Nanobody variants against a Sulfurospirillum cytochrome c

The surface this nanobody covers on cytochrome c from Sulfurospirillum is mostly helical. One stretch of helix presents isoleucines and valines, neighboring helical segments add threonine, alanine and phenylalanine, and charged and polar side chains border this greasy patch. All structures and binding effects described here are computed estimates, and none has been checked by experiment.

Target sequence: MKRFQITMILASLSLVYSLNAAEEIEKINAVVMLNMENGLANIQKGFLYNNMKLVQDGIEQVEKENSTYDNRNAIKAFLPEGKKQMENLAFISSKRIDNAAKEMKYYLSVQQPRKAFSAFSDIVNACTDCHTLVRGW

Starting nanobody sequence: QLQLVESGGGLVQPGGSLRLSCEASGFTFSTYLMGWYRQAPGKQRELVAFIFPNGVTYYADSVKGRFTISRDNAKNTVYLQMNSLRPEDTAIYYCAAYDLSGDDPSSYWGKGTPVTVSS

Residues are numbered sequentially along each chain, without an antibody numbering scheme. In the starting model, binder L33 in CDR1, F50 and F52 in CDR2, and Y98 in CDR3 gather around target I28. CDR2 also reaches target K64, E65, S67 and T68, while CDR3 extends from target A21 across to K76 and A77. Each round edits the incumbent, meaning the best design so far, and is judged against it.

Round 1. D104->T and S106->T, both in CDR3, together increase predicted affinity. Binder D104 sits near target E81, pairing like charges, whereas the neutral T104 only grazes target N20. Binder S106 merely brushes target A21, but T106 rests against S18 and L19. The pose shifts: binder P105 and S107 gain backbone hydrogen bonds to target A21 and L19, respectively, while binder T57 loses its bond to target K64. Charge relief and a closer fit could both contribute. Both edits are carried forward.

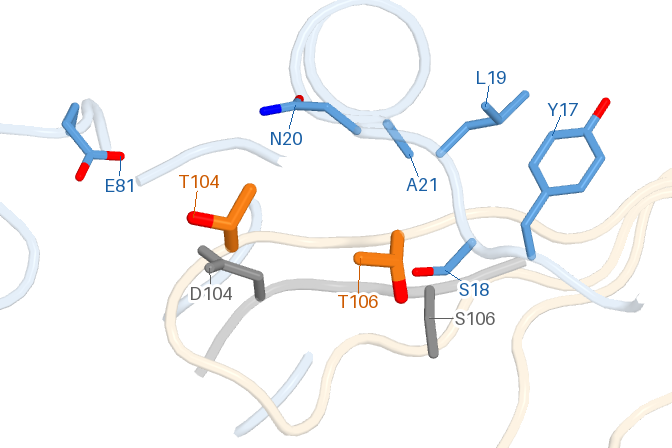
D104->T and S106->T beside target Y17 through A21 and E81, with old side chains gray, new ones orange and target residues blue. Only one of the repeated predictions is pictured each time, with dashes for its possible hydrogen bonds; the text goes by what most predictions agree on, which may be fewer bonds.

Round 2. With N54->Y in CDR2, the design is predicted to bind far worse. Binder N54 hydrogen-bonds to both the backbone and the side chain of target S67, a job suited to a short amide. A tyrosine ring probably cannot reproduce that geometry, although the variant cannot be placed reliably enough to read its contacts. N54 stays.

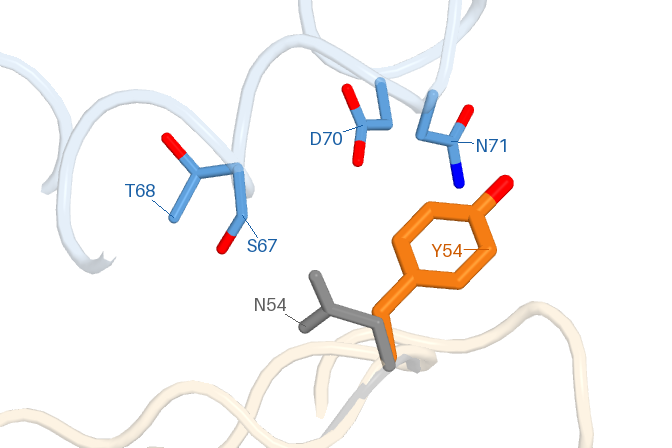
N54->Y laid onto the earlier design's pose, near target S67, T68, D70 and N71.

Round 3. The CDR3 pair Y98->R and S101->Y ranks far lower. Binder Y98 lies across target A21, E24, I25 and I28, while S101 only skims target N73. The variant has no dependable binding geometry. Trading a broad ring for a charge over two isoleucines is a plausible cause, but the new bulk at 101 may also matter. Neither edit is kept.

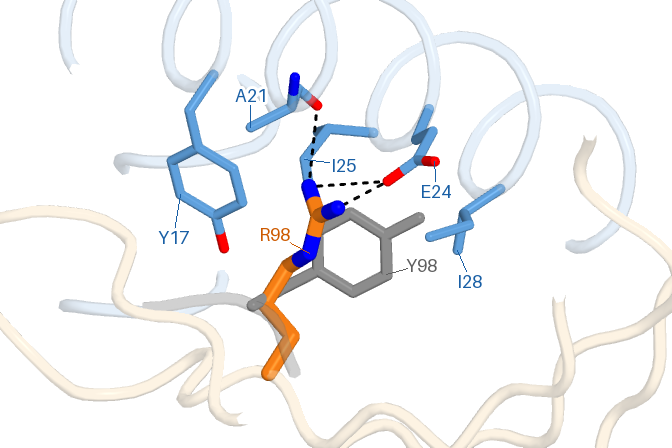
Y98->R with target Y17, A21, E24, I25 and I28.

Round 4. Y58->N in CDR2 is predicted to boost binding. The tyrosine contacts target V31, V32, N35, E65 and T68 and hydrogen-bonds to E65. Asparagine keeps the V31 contact and the E65 bond, and the backbone of binder T57 regains its hydrogen bond to target K64. The smaller side chain may let the loop settle more comfortably, so touching more residues is not automatically an advantage. This variant becomes the incumbent.

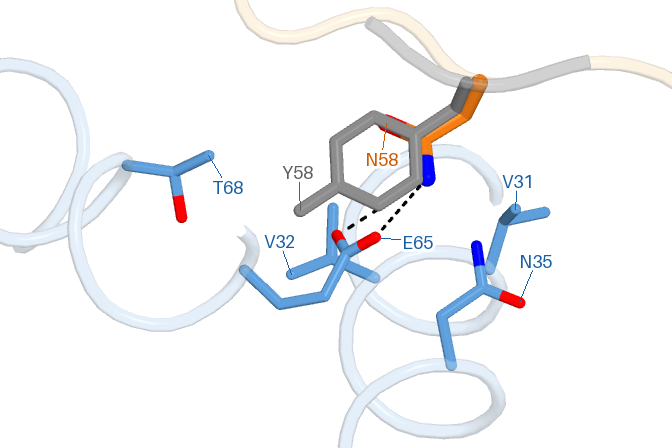
Y58->N among target V31, V32, N35, E65 and T68.

Round 5. When F52->K and V56->F enter CDR2 together, predicted affinity decreases sharply. Binder F52 nestles against target V32, T68 and F78, and V56 leans on target K64 and T68. The model finds no convincing placement for the variant. Burying lysine among largely nonpolar groups is generally costly, and phenylalanine may crowd position 56, but their effects cannot be separated. The incumbent stands.

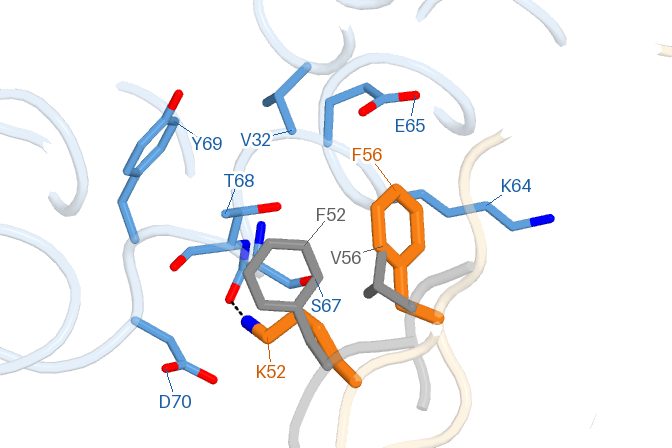
F52->K and V56->F near target V32, K64, E65, S67 and T68.

Round 6. G55->V in CDR2 with S107->Y in CDR3 is far inferior by the score. Neither residue at 55 makes a lasting target contact. Y107 lies against target A21 but lacks the backbone hydrogen bond from S107 to target L19. Binder P105 also loses its hold on target A21, and binder L100 its contact with target A77. The ring may displace CDR3, or valine may strain a turn that needs glycine. Both edits are dropped.

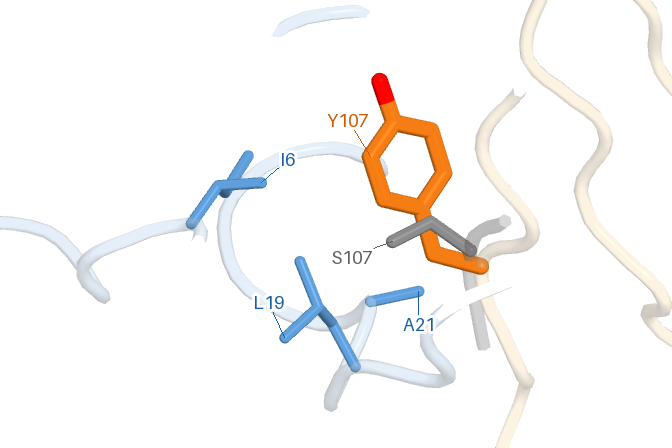
S107->Y with target I6, L19 and A21.

Round 7. L33->V in CDR1 and D103->N in CDR3 are predicted to diminish binding. Leucine sits against target I28, which the shorter valine hardly reaches, although binder F52 now contacts it. At 103, a faint contact with target K76 disappears. Poorer coverage of I28 from CDR1 is a reasonable explanation, but the pair does not isolate it. The incumbent is unchanged.

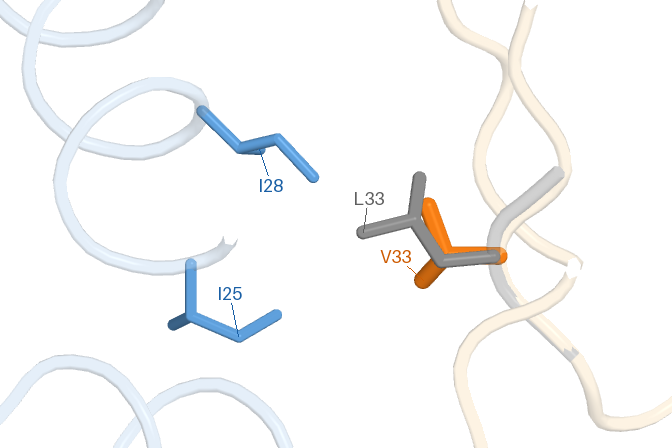
L33->V beside target I25 and I28.

Round 8. A variant carrying V56->E in CDR2 and S107->A in CDR3 ranks lower. E56 forms a salt bridge with target K64, but it also approaches the negative E65 and gives up valine's contact with T68. Binder N54 loses its bond to the side chain of target S67. A107 preserves the backbone bond to target L19 and adds contact with A21. The salt bridge may be outweighed by its surroundings, which is why neighboring charges deserve a look. Neither edit survives.

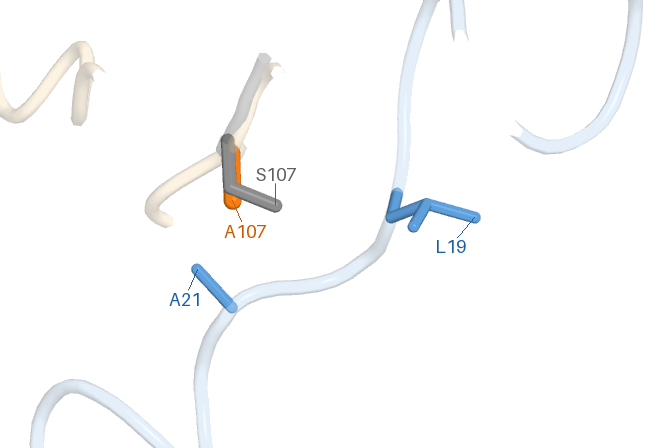
S107->A next to target L19 and A21.

Round 9. With V56->A in CDR2 and T106->S in CDR3, the nanobody is predicted to bind worse. Both side chains shrink. A56 only brushes target S67 and T68, replacing firmer contact with K64 and T68, and S106 lets go of target L19. The backbone bonds from binder P105 and S107 vanish too. They first appear alongside T106 in round 1, suggesting that threonine helps seat this segment, though the loss at 56 may share the blame. V56 and T106 remain.

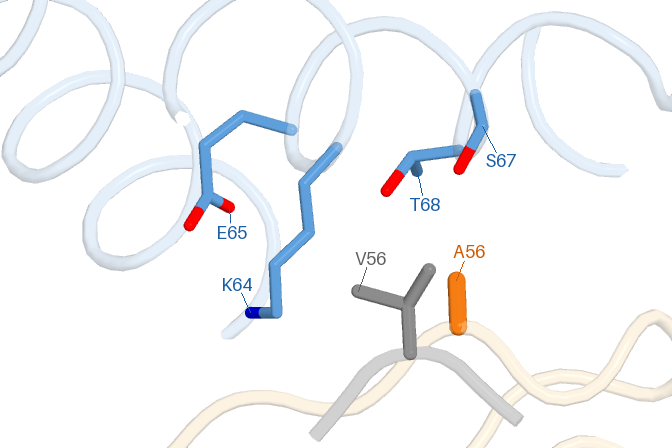
V56->A with target K64, E65, S67 and T68.

Round 10. D103->G in CDR3 leaves predicted affinity about the same. In the incumbent, aspartate makes only glancing contact with target K76, and glycine is similarly loose beside K76, A77 and K84. Some contacts elsewhere disappear, including the backbone bond from binder P105 to target A21, without an evident cost. The aspartate side chain seems to contribute little here. With no gain, the incumbent keeps D103.

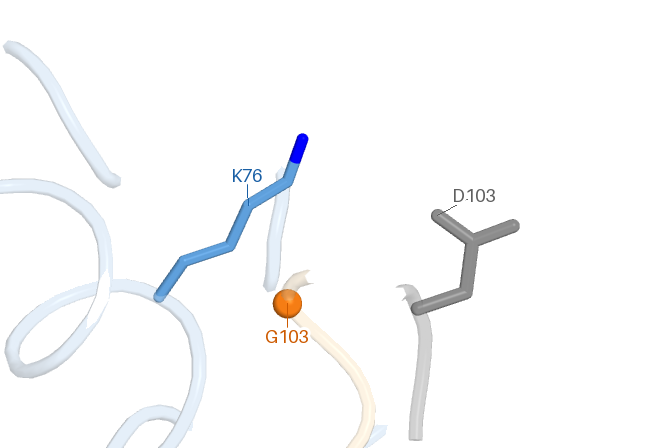
D103->G beside target K76.

Round 11. Combining S101->L and D103->Y in CDR3 decreases predicted affinity. L101 meets target N73 more fully than serine does. Y103 exchanges a marginal contact with target K76 for packing against E81 and K84, plus a hydrogen bond to the E81 backbone. Binder P105 loses its packing against target A21, but the contacts mostly look richer and do not explain the result. The pair is set aside.

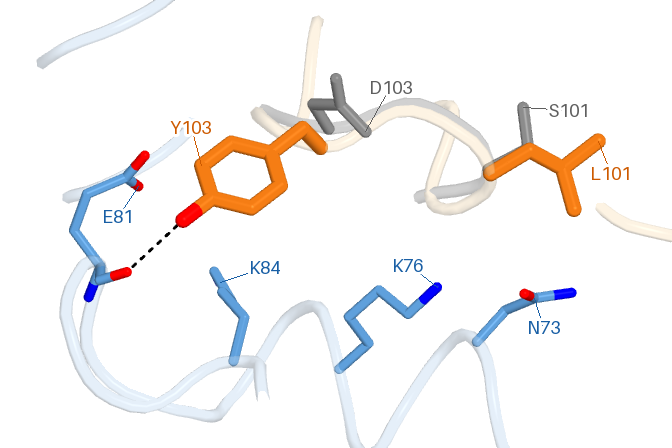
S101->L and D103->Y near target N73, K76, E81 and K84.

Round 12. N58->K in CDR2 ranks far lower. Asparagine touches target V31 and hydrogen-bonds to E65, while the lysine variant yields no trustworthy pose. Lysine might seem a natural partner for that glutamate, but its length and charge may fit poorly so close to the target's valines. N58 is retained.

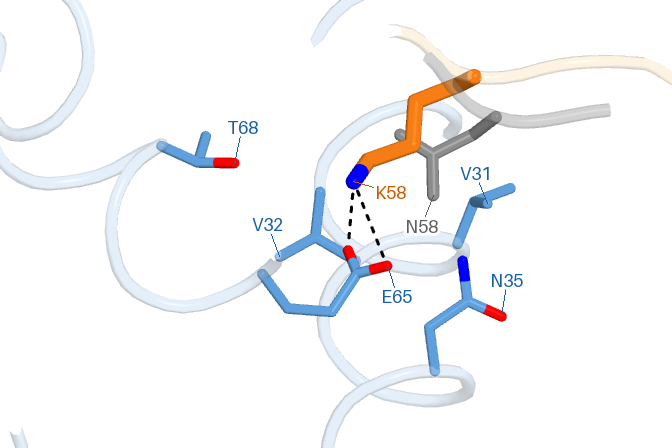
N58->K among target V31, V32, N35, E65 and T68.

Round 13. L33->Y in CDR1 is predicted to diminish binding greatly. Leucine fits against target I28, and with tyrosine the position of the nanobody becomes uncertain. A larger, rigid ring with a polar tip probably cannot be accommodated in this central spot. Round 7 is consistent with a narrow size preference, although that variant also carries another edit. The incumbent keeps L33.

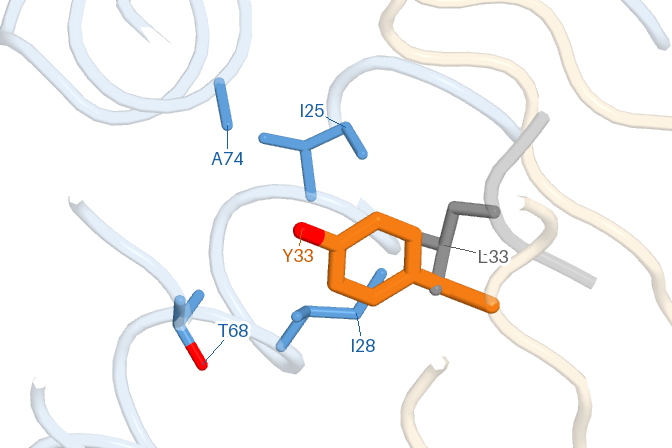
L33->Y with target I25, I28, T68 and A74.

Round 14. F52->M in CDR2 is superior by the score. Methionine keeps the ring's contacts with target T68 and F78 but not V32. Binder N58 gains a hydrogen bond to target N35, while binder N54 loses its bond to the target S67 side chain and binder L100 leaves target I25 and N73. These mixed changes offer no clear explanation. A flexible, uncharged chain may simply fit better, remaining hydrophobic where the lysine of round 5 does not. M52 joins the incumbent.

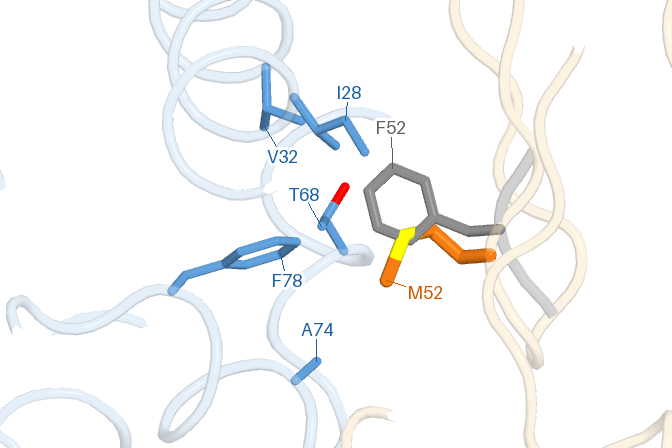
F52->M amid target I28, V32, T68, A74 and F78.

Round 15. N58->Y in CDR2 together with T106->D in CDR3 is predicted to bind much worse. Tyrosine still touches target V31 but lacks asparagine's hydrogen bonds to N35 and E65. Binder T106 lightly contacts target L19 and A21, and D106 skims only A21. Binder T57 loses its backbone bond to target K64, and at target E24 a salt bridge from binder R45 gives way to a hydrogen bond from binder Y37. Either edit could be responsible, and neither is kept.

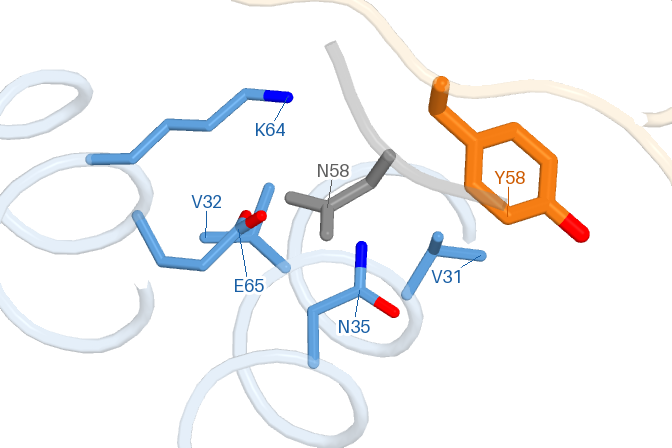
N58->Y from the paired edit, with target V31, V32, N35, K64 and E65.

Round 16. N58->Y alone is far inferior by the score. The contact with target V31 again persists, while the hydrogen bonds to target N35 and E65 are lost, as is the bond from binder T57 to target K64. Tyrosine is therefore enough to cause a large drop without T106->D, whose own effect remains unknown. In agreement with round 4, the compact amide appears to suit this polar edge. N58 stays.

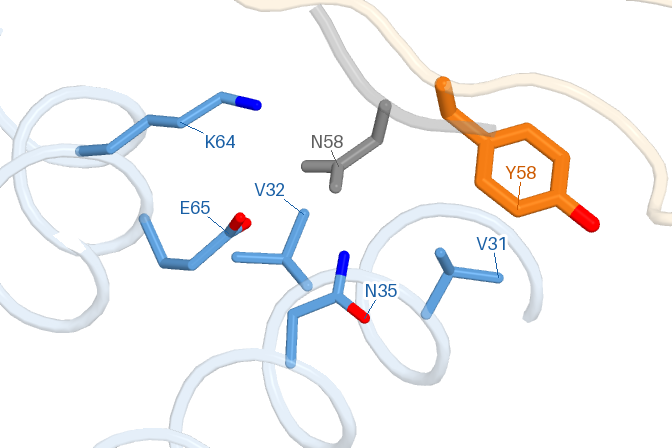
N58->Y as a single edit, with target V31, V32, N35, K64 and E65.

The best design overall is the incumbent from round 14, which carries F52->M, Y58->N, D104->T and S106->T. It ranks far higher than the start, and its interface is modeled with confidence.

Final nanobody sequence: QLQLVESGGGLVQPGGSLRLSCEASGFTFSTYLMGWYRQAPGKQRELVAFIMPNGVTNYADSVKGRFTISRDNAKNTVYLQMNSLRPEDTAIYYCAAYDLSGDTPTSYWGKGTPVTVSS

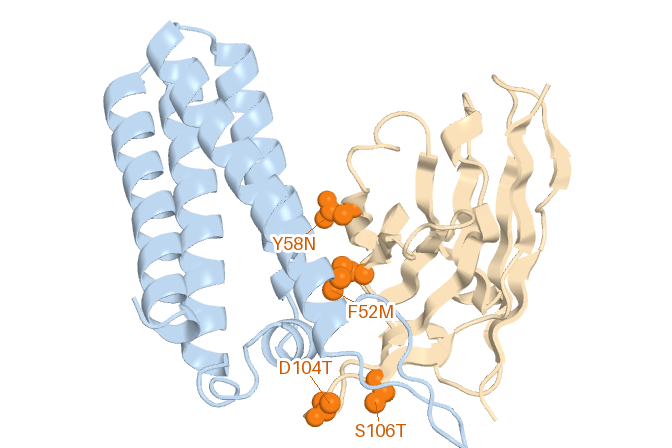
The whole final complex, with the target pale blue, the binder pale orange and side chains that differ from the start as orange spheres.

For this target, the predictions favor a hydrophobic center built from side chains of well-matched size. Binder L33, F50 and Y98 cover target I28 and its neighbors, and methionine at 52 serves better than phenylalanine against target T68 and F78. Tyrosine at 33 is strongly disfavored. Variants with a positive charge at 52 or 98 also fare very poorly, though each includes a second edit.

Beside that center, the predictions favor short polar side chains in CDR2: N54 for the backbone of target S67, and N58 for target N35 and E65. Avoid tyrosine at either position and lysine at 58. G55 and V56 are the safer choices between them, on the evidence of paired edits only. The final model also draws on the framework, with binder R45 meeting target E24 and binder K64 bonding to target N35, but no edit tests these residues.

In CDR3, the predictions favor the threonine pair at 104 and 106, which removes a negative charge near target E81 and accompanies backbone bonds from binder P105 and S107 to target A21 and L19. Keeping 107 small appears prudent, while 103 tolerates glycine even though its aspartate pairs with target K76 in the final model. Across the site, adding bulk or a seemingly complementary charge is a poor guide to predicted affinity, and a side chain that fits while preserving the nearby backbone hydrogen bonds is the better bet.